The target is a Ner winged helix-turn-helix DNA-binding domain-containing protein from Neisseriaceae. Its site spans helices and adjoining loops, where small polar and nonpolar side chains lie beside several lysines and arginines.

Target sequence: MNSEKIYQELNKRGYNASIIAEAINVLPQSVAVVIRTGKGSKRIATAISAAMDKKLEDVFPFYREKANKKAHTQQRATSLKEKISRLEAA

The binder is a 93-residue minibinder that meets this site mainly through its third and fourth helices.

Starting sequence: GPMTAREVLEELKARMIEAGAGPMRPFIDELLRQHPRPTYEEADVLIHEIQEEADRVYEGDDALLDRLEAIFDEAQVELAEAHREYRRLRAAQ

Computed backbone of the complex, before any changes:
């Protein structure tokens, strides 16, 4: 989701960077940077998404990609672990 | 008095090294050399830059990145608290 859409959705719900920053005890510009870049602090991105009544990964594709990569790595590691176990049992 | 922005960054560096990100020391030291007395706003930008670099350098090391995430979160809170105390004291003068 682009920055202008995020600000629009936040403003519609009575939120802004300053309100979010106060709620989670960070500088307002830290919130603005996450909105502009779409990455950085997961904690801040989560707060923005919550203020929009949306899931983190739906607002910020970076975190969807990060979660997908982690799931892929875990799946490949599990597959390899099973292969290692079969070799060690032989 | 309140922590300076520099002190927040120095503590961030120390915690990152303790957590296992010692290879990041030269990157952080160069940023601190370029910004010897940062404002709170400049320090916030530097925390973001350090986090972005750590995400790149340690891609795939989920355990370390999870520990660093907590450290970055704490640094952002400390910076905001220090900035708020600084503004409070200036308003009282």
């Amino acid at each position: 989701m682009n920055s202008e859409k995020i600000y629009q959705e936040l403003n519609k719900r009575g939120y802004n960077a300053s309100i979010i920053a106060e709620a989670i005890n960070v500088l307002p510009q830290s919130v603005a940077v996450v909105i502009r870049t779409g990455k950085g602090s997961k904690r801040i991105a989560t707060a923005i998404s919550a203020a929009m009544d949306k899931k983190l990964e739906d607002v910020f594709p970076f975190y969807r990609e990060k979660a997908n990569k982690k799931a892929h790595t875990q799946q490949r590691a599990t597959s390899l672990k099973e292969k290692i176990s079969r070799l060690e049992a032989a | 008095g309140p922590m300076t922005a520099r002190e927040v960054l120095e503590e961030l560096k120390a915690r990152m090294i303790e957590a296992g990100a010692g290879p990041m020391r030269p990157f952080i030291d160069e940023l601190l050399r370029q910004h010897p007395r940062p404002t709170y706003e400049e320090a916030d930008v530097l925390i973001h830059e350090i986090q972005e670099e750590a995400d790149r350098v340690y891609e795939g090391d989920d355990a370390l990145l999870d520990r660093l995430e907590a450290i970055f979160d704490e640094a952002q809170v400390e910076l905001a608290e220090a900035h708020r105390e600084y503004r409070r004291l200036r308003a009282a003068q």

All structures and outcomes here are computed predictions, plausible but untested by measurement. Each trial makes one or two swaps in the parent, meaning the best design so far, and is compared with it.

Trial 1 is p.Asp62Phe, in helix 4, where the aspartate rests against target Lys70. If this swap is introduced, binding is predicted to improve. The phenylalanine keeps that contact and also reaches target Thr73, so a nonpolar surface probably suits the lysine's carbon chain and the threonine's methyl group. The swap is carried forward.

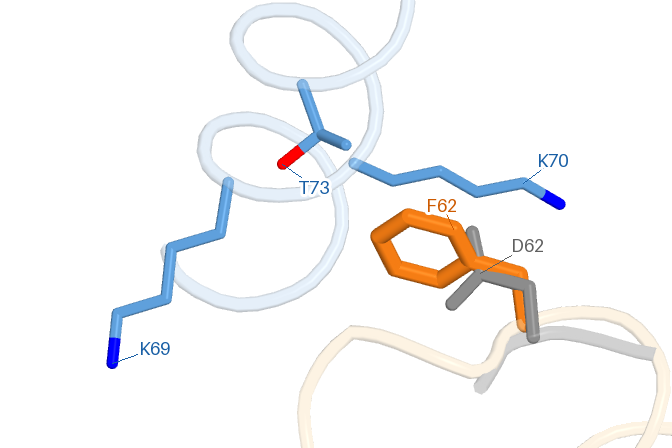
The p.Asp62Phe swap, with the old side chain in gray, the new one in orange, and target Lys69, Lys70 and Thr73 in blue. Dashes in these pictures mark polar contacts in a single prediction; only those that persist from model to model count as bonds in the text.

Trial 2, p.His83Ile, replaces a helix 4 histidine lying against target Leu27. This variant's predicted binding is on par with the parent's. Isoleucine meets the same leucine while binder Leu79 loses it, so the more hydrophobic side chain seems to bring no net benefit.

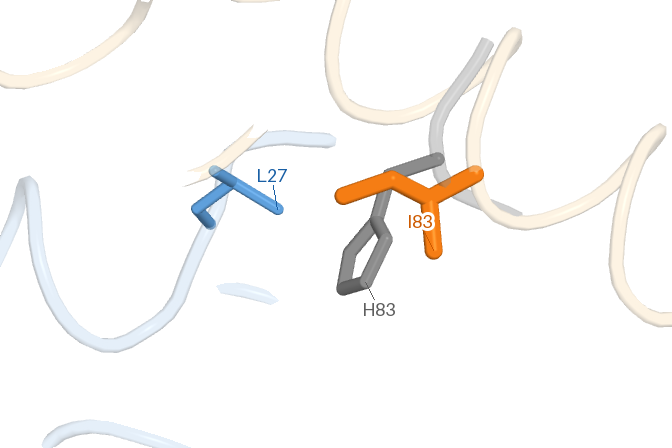
The p.His83Ile swap beside target Leu27.

Trial 3 changes the same neighbor of target Leu27 with p.His83Tyr. The prediction: probably a wash. Tyrosine also lies against the leucine, which appears to accept quite different partners. The parent keeps His83.

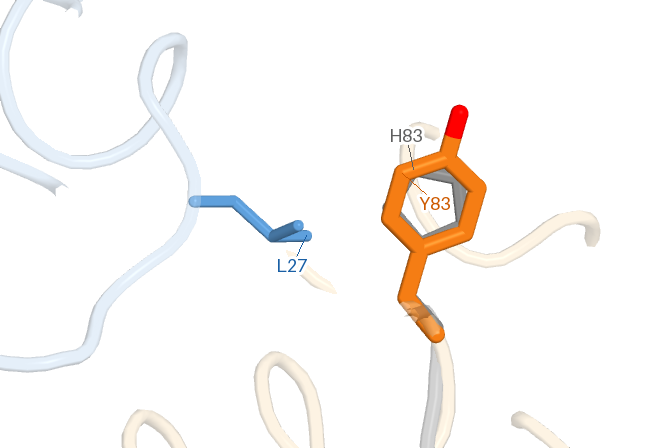
The p.His83Tyr swap beside target Leu27.

Trial 4 pairs p.Glu53Arg in helix 3 with p.Gln76Asn in helix 4. The glutamate has no lasting contact, and the glutamine only grazes target Asn25, Val26, Ser30, Ser41 and Ile44. After both swaps, the binder is expected to match the parent's affinity. Arginine finds no partner and asparagine remains marginal, which may be why little changes.

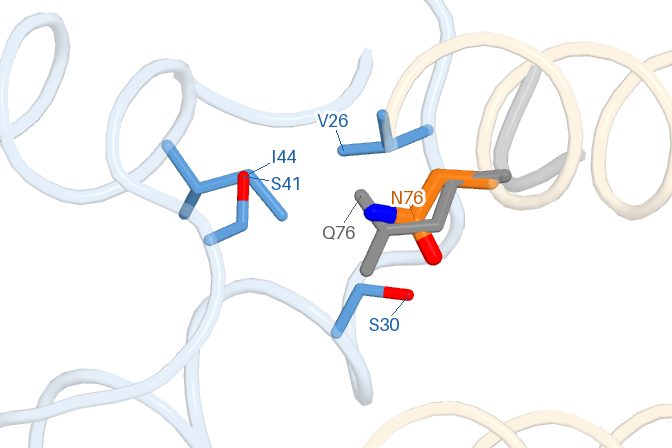
The p.Gln76Asn swap with target Val26, Ser30, Ser41 and Ile44.

Trial 5, p.His48Asp, alters a helix 3 residue that sits against target Ser30 and Val33. With the parent as baseline, the swap lowers predicted affinity. Aspartate only brushes target Val33. It is probably too short to replace the ring, and its charge may be costly beside a nonpolar group. Binder His48 stays.

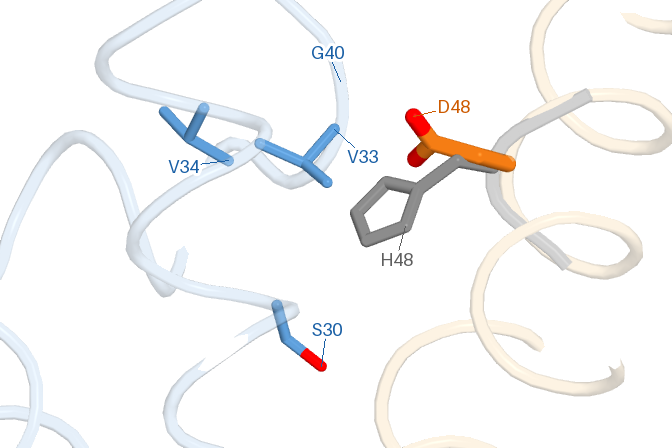
The p.His48Asp swap with target Ser30, Val33, Val34 and Gly40.

Trial 6 is p.Val77Ala, at a helix 4 valine that skims target Ile24, Asn25 and Arg43. Applied to the parent, it yields a binder modelled as equivalent. Alanine retains just a light touch on target Asn25, suggesting that the valine's extra carbons contribute little.

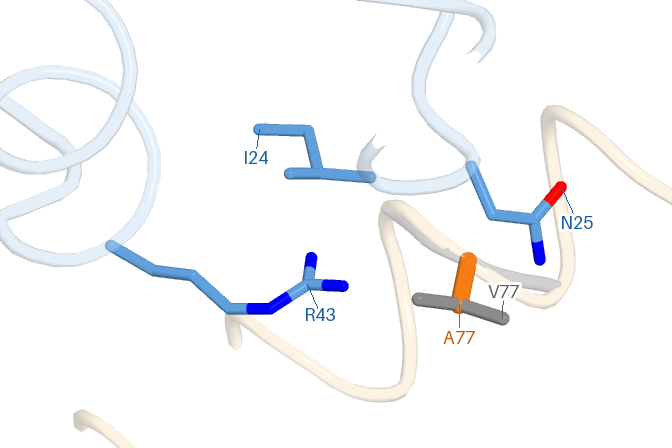
The p.Val77Ala swap with target Ile24, Asn25 and Arg43.

Trial 7, p.Arg84Ser, replaces a helix 4 arginine that hydrogen-bonds to target Asn25. If serine goes in, binding is expected to stay about the same. The new residue has no stable contact. The lost bond may be worth little, as is common where water can substitute for a partner.

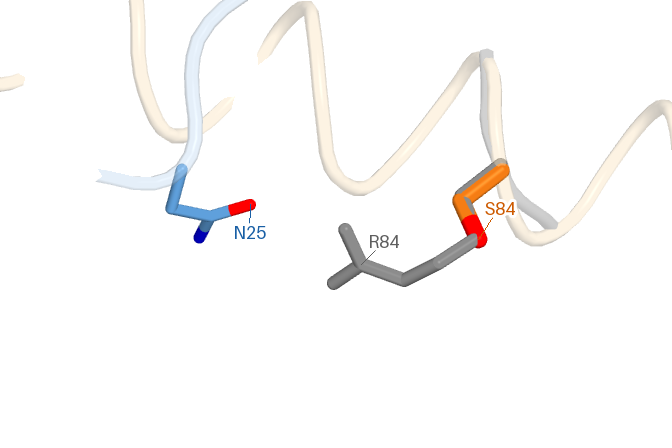
The p.Arg84Ser swap with target Asn25.

Trial 8 makes p.Leu79Gln in helix 4, where the leucine leans on target Leu27. The variant's computed binding is level with the parent's. Glutamine hardly reaches that residue, but binder Gln51 gains hydrogen bonds to the backbone of target Gly40 and Ser41, so losses and gains may cancel.

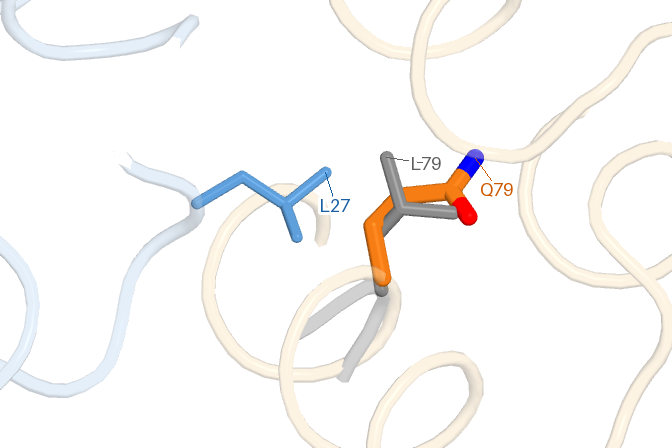
The p.Leu79Gln swap with target Leu27.

Trial 9 combines p.Gln51His in helix 3 with p.Gln76Tyr in helix 4. Binder Gln51 lies against target Gly40, while binder Gln76 only grazes the surface around target Val26, Ser41 and Ile44. The prediction for the pair: probable improvement. Histidine covers target Gly40 and Ser41, and tyrosine also meets that serine. Elsewhere, binder His48 hydrogen-bonds to target Ser30, and binder Asp55 forms a salt bridge with target Lys66. Flat rings plausibly fit well over a loop of small residues, though this trial cannot divide the credit. Both swaps are carried forward.

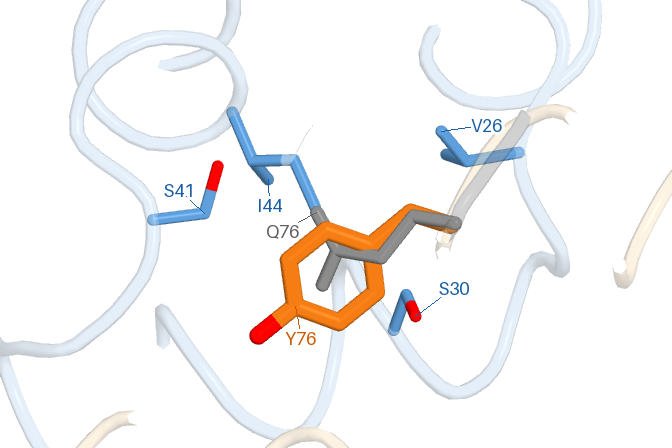
The p.Gln76Tyr swap with target Val26, Ser30, Ser41 and Ile44.

Trial 10 joins p.His48Gln with p.Asp73Gln. The histidine contacts target Val33 and hydrogen-bonds to target Ser30; the aspartate, in helix 4, lies against target Arg43. After these swaps, predicted affinity is comparable to the parent's. The binder shifts on the site. Its Gln48 hydrogen-bonds to target Thr37 and touches target Lys39 and Gly40, while its Gln73 bonds to target Tyr63 and the backbone of target Lys42. One set of contacts seems to be traded for another of similar worth, and the parent stands.

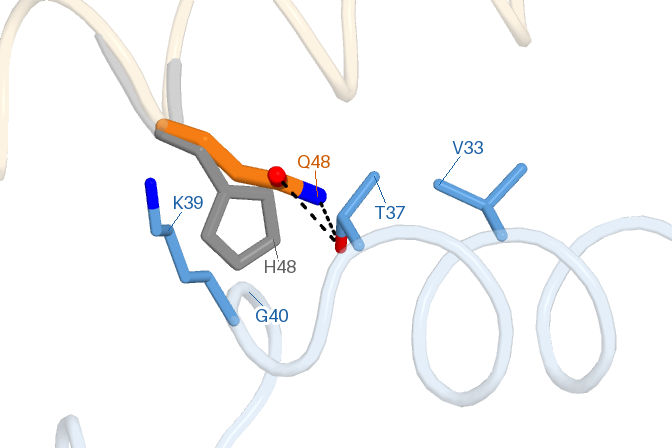
The p.His48Gln swap, with the old binder overlaid on the new pose, near target Val33, Thr37, Lys39 and Gly40.

Trial 11 is p.Asp44Ala in helix 3. The aspartate touches target Leu27, Gln29 and Ser30, hydrogen-bonding to the serine's side chain and backbone. Relative to the parent, the swap raises predicted affinity. Alanine sits against target Gln29 and Ser30 without those bonds. Binder Val45 takes over from binder Glu41 at target Gln29, and binder His48 moves its hydrogen bond from target Ser30 to Thr37. Stripping water from the carboxylate may have cost more than its bonds repaid, and alanine also favors a helix. The swap is carried forward.

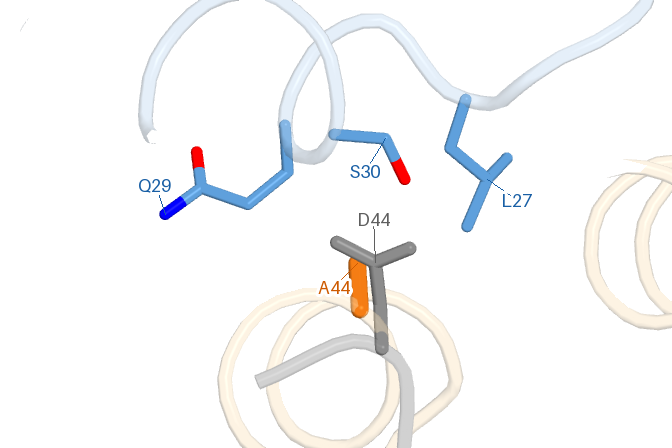
The p.Asp44Ala swap with target Leu27, Gln29 and Ser30.

Trial 12, p.Val45Gln, changes the helix 3 valine now touching target Gln29. The swap yields a binder predicted to equal the parent. Glutamine hydrogen-bonds to target Arg36 instead, and binder Glu41 returns to target Gln29, apparently an even exchange.

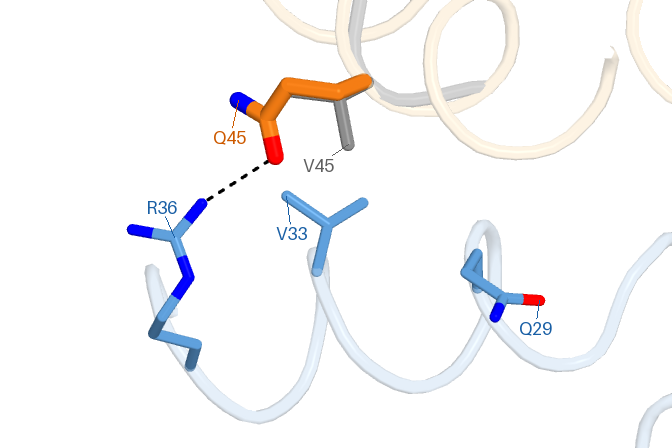
The p.Val45Gln swap with target Gln29, Val33 and Arg36.

Trial 13, p.Arg84Thr, revisits the arginine bonded to target Asn25. If threonine is introduced, modelled binding remains much the same. Like serine, it makes no lasting contact, again suggesting that this bond is dispensable.

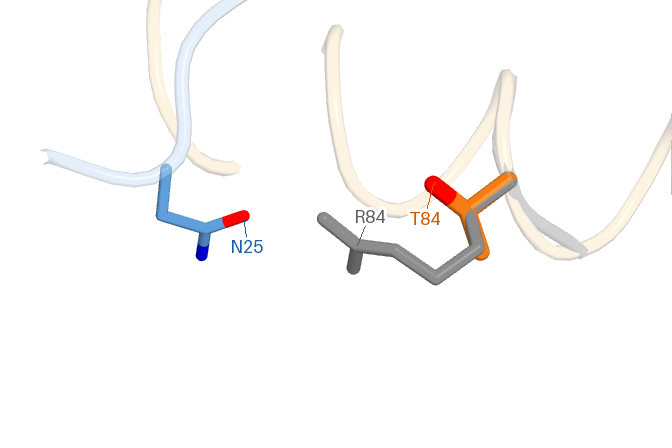
The p.Arg84Thr swap with target Asn25.

Trial 14 couples p.His48Leu with p.Asp66Pro. The histidine rests on target Val33 and Thr37 and hydrogen-bonds to the latter; the aspartate, in helix 4, just brushes target Lys70. This variant's predicted binding is weaker than the parent's. Leucine contacts target Val33, Val34 and Gly40 but cannot supply the hydrogen bond, and proline has no steady partner. Binder Asp55 also slips off the target's Phe62. The missing polar group, a helix disturbed by proline, or both could be responsible. Neither swap is kept.

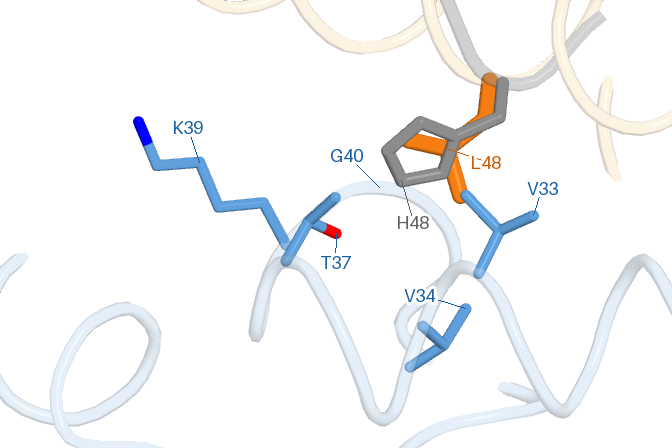
The p.His48Leu swap with target Val33, Val34, Thr37, Lys39 and Gly40.

Trial 15 puts p.Phe62Pro and p.Val77Pro into helix 4. Binder Phe62 lies against target Lys70 and Thr73, and the valine skims target Ile24, Asn25, Val26 and Arg43. The prediction: probably no real change. Binder Pro62 keeps both of the ring's partners, consistent with a preference for nonpolar surface that need not be aromatic, and binder Pro77 stays peripheral. The contacts do not explain why the helix tolerates these prolines.

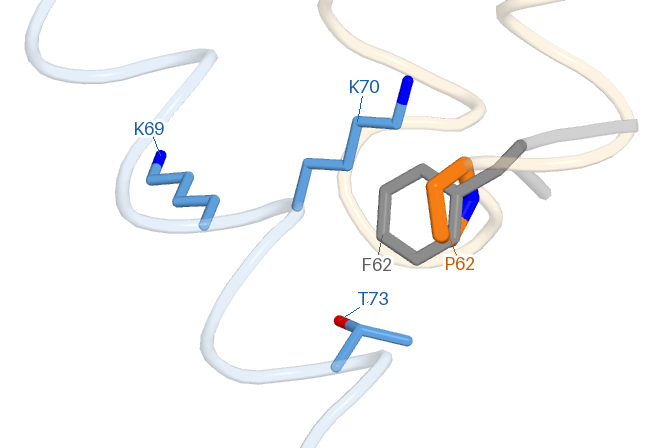
The p.Phe62Pro swap with target Lys69, Lys70 and Thr73.

Trial 16, p.Glu81Arg, reverses the charge of a helix 4 residue that hydrogen-bonds to target Asn25. After the swap, expected affinity is similar to the parent's. Arginine finds no stable partner, so this bond to the asparagine also looks optional.

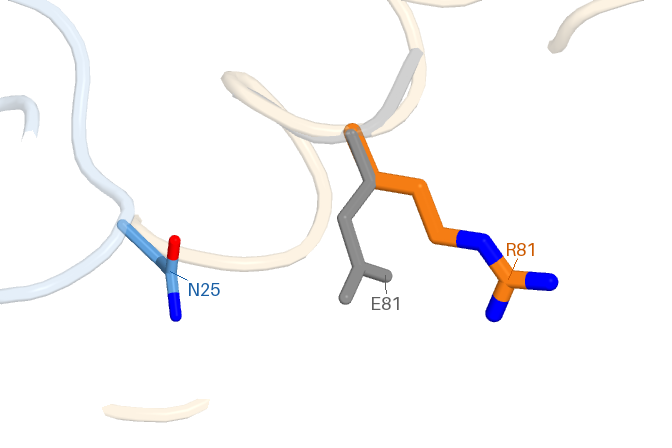
The p.Glu81Arg swap with target Asn25.

Trial 17 is p.Tyr76Thr, at a ring that now nestles against target Val26, Ser41 and Ile44. The swap keeps computed affinity at the parent's baseline. Threonine only grazes target Asn25, Val26 and Ser30, while binder Asp73 gains a hydrogen bond to target Ser41. That bond may compensate, or binder His51 may account for much of the gain in trial 9. The parent retains Tyr76.

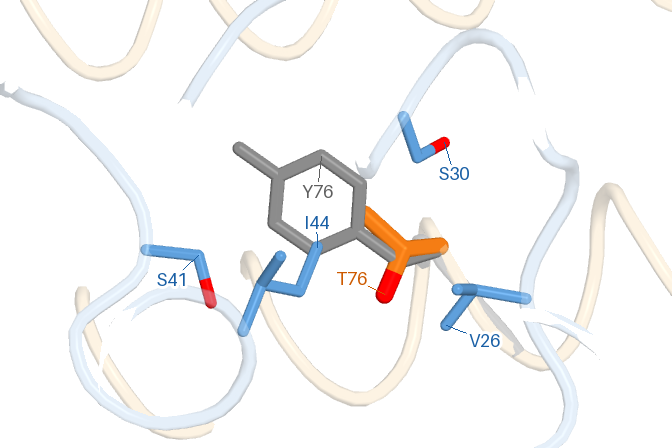
The p.Tyr76Thr swap with target Val26, Ser30, Ser41 and Ile44.

Trial 18, p.Arg84Leu, puts a nonpolar residue in place of the arginine bonded to target Asn25. It yields a binder of equivalent predicted strength. Leucine makes no persistent contact, so, as with serine and threonine, this position seems to matter little.

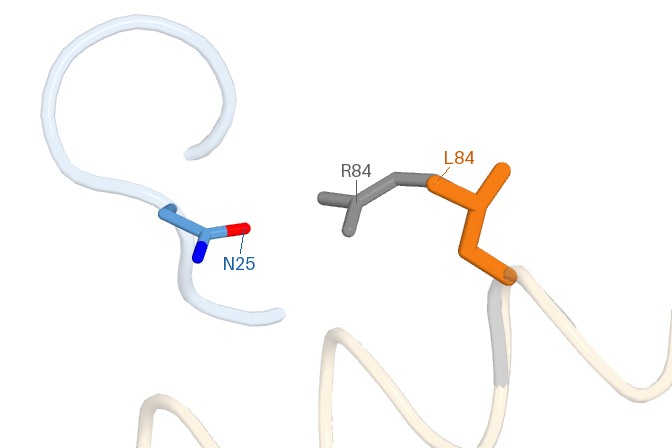
The p.Arg84Leu swap with target Asn25.

Trial 19, p.Val77Tyr, enlarges the residue that lightly touches target Ile24, Asn25, Val26 and Arg43. If tyrosine is introduced, binding is predicted to stay about the same. The ring settles against target Asn25, but added contact at this polar spot apparently earns little, and the parent is unchanged.

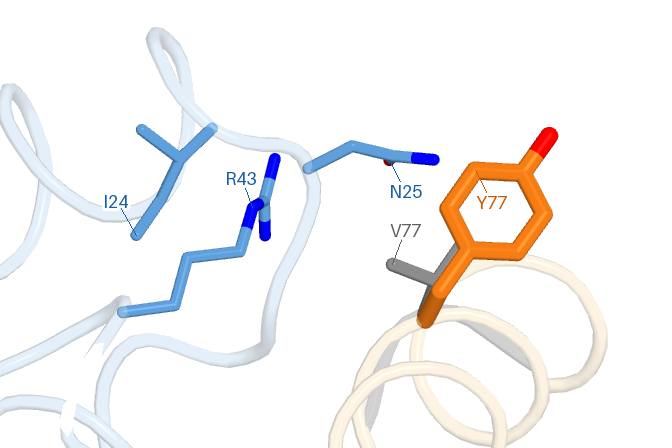
The p.Val77Tyr swap with target Ile24, Asn25 and Arg43.

The best design overall is the one from trial 11, carrying p.Asp44Ala, p.Gln51His, p.Asp62Phe and p.Gln76Tyr. It is predicted to bind far better than the starting design, and its interface is modelled with confidence.

Final sequence: GPMTAREVLEELKARMIEAGAGPMRPFIDELLRQHPRPTYEEAAVLIHEIHEEADRVYEGDFALLDRLEAIFDEAYVELAEAHREYRRLRAAQ

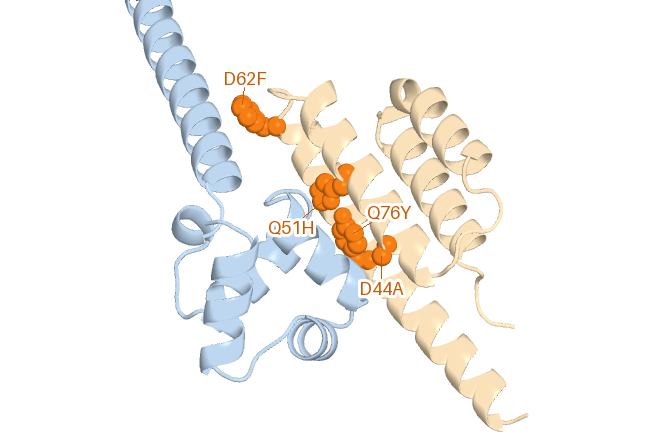
The whole final complex, with the target in pale blue, the binder in pale orange, and side chains that differ from the start as orange spheres.

What does this target want from a binder? On helix 3, the predictions favor a small, uncharged residue at position 44, against target Gln29 and Ser30. At binder position 48 they favor a side chain with reach and hydrogen-bonding ability near target Val33 and Thr37: histidine serves, and glutamine is tolerated in a paired swap. Binder His51 and Tyr76 are favored together over the target's Gly40 and Ser41 loop, although the tyrosine is replaceable. At binder position 62, a nonpolar side chain suits target Lys70 and Thr73. Binder Asp55 and Glu59 form modelled salt bridges with target Lys66 and Lys69, respectively, but no trial tests them.

Binder positions 77, 79, 81, 83 and 84, facing target Asn25 and Leu27, accept every substitution tried without predicted gain. The choices to avoid, on these predictions, are aspartate at binder positions 44, 48 and 62, despite the site's many positive charges, and the combination of leucine at 48 with proline at 66.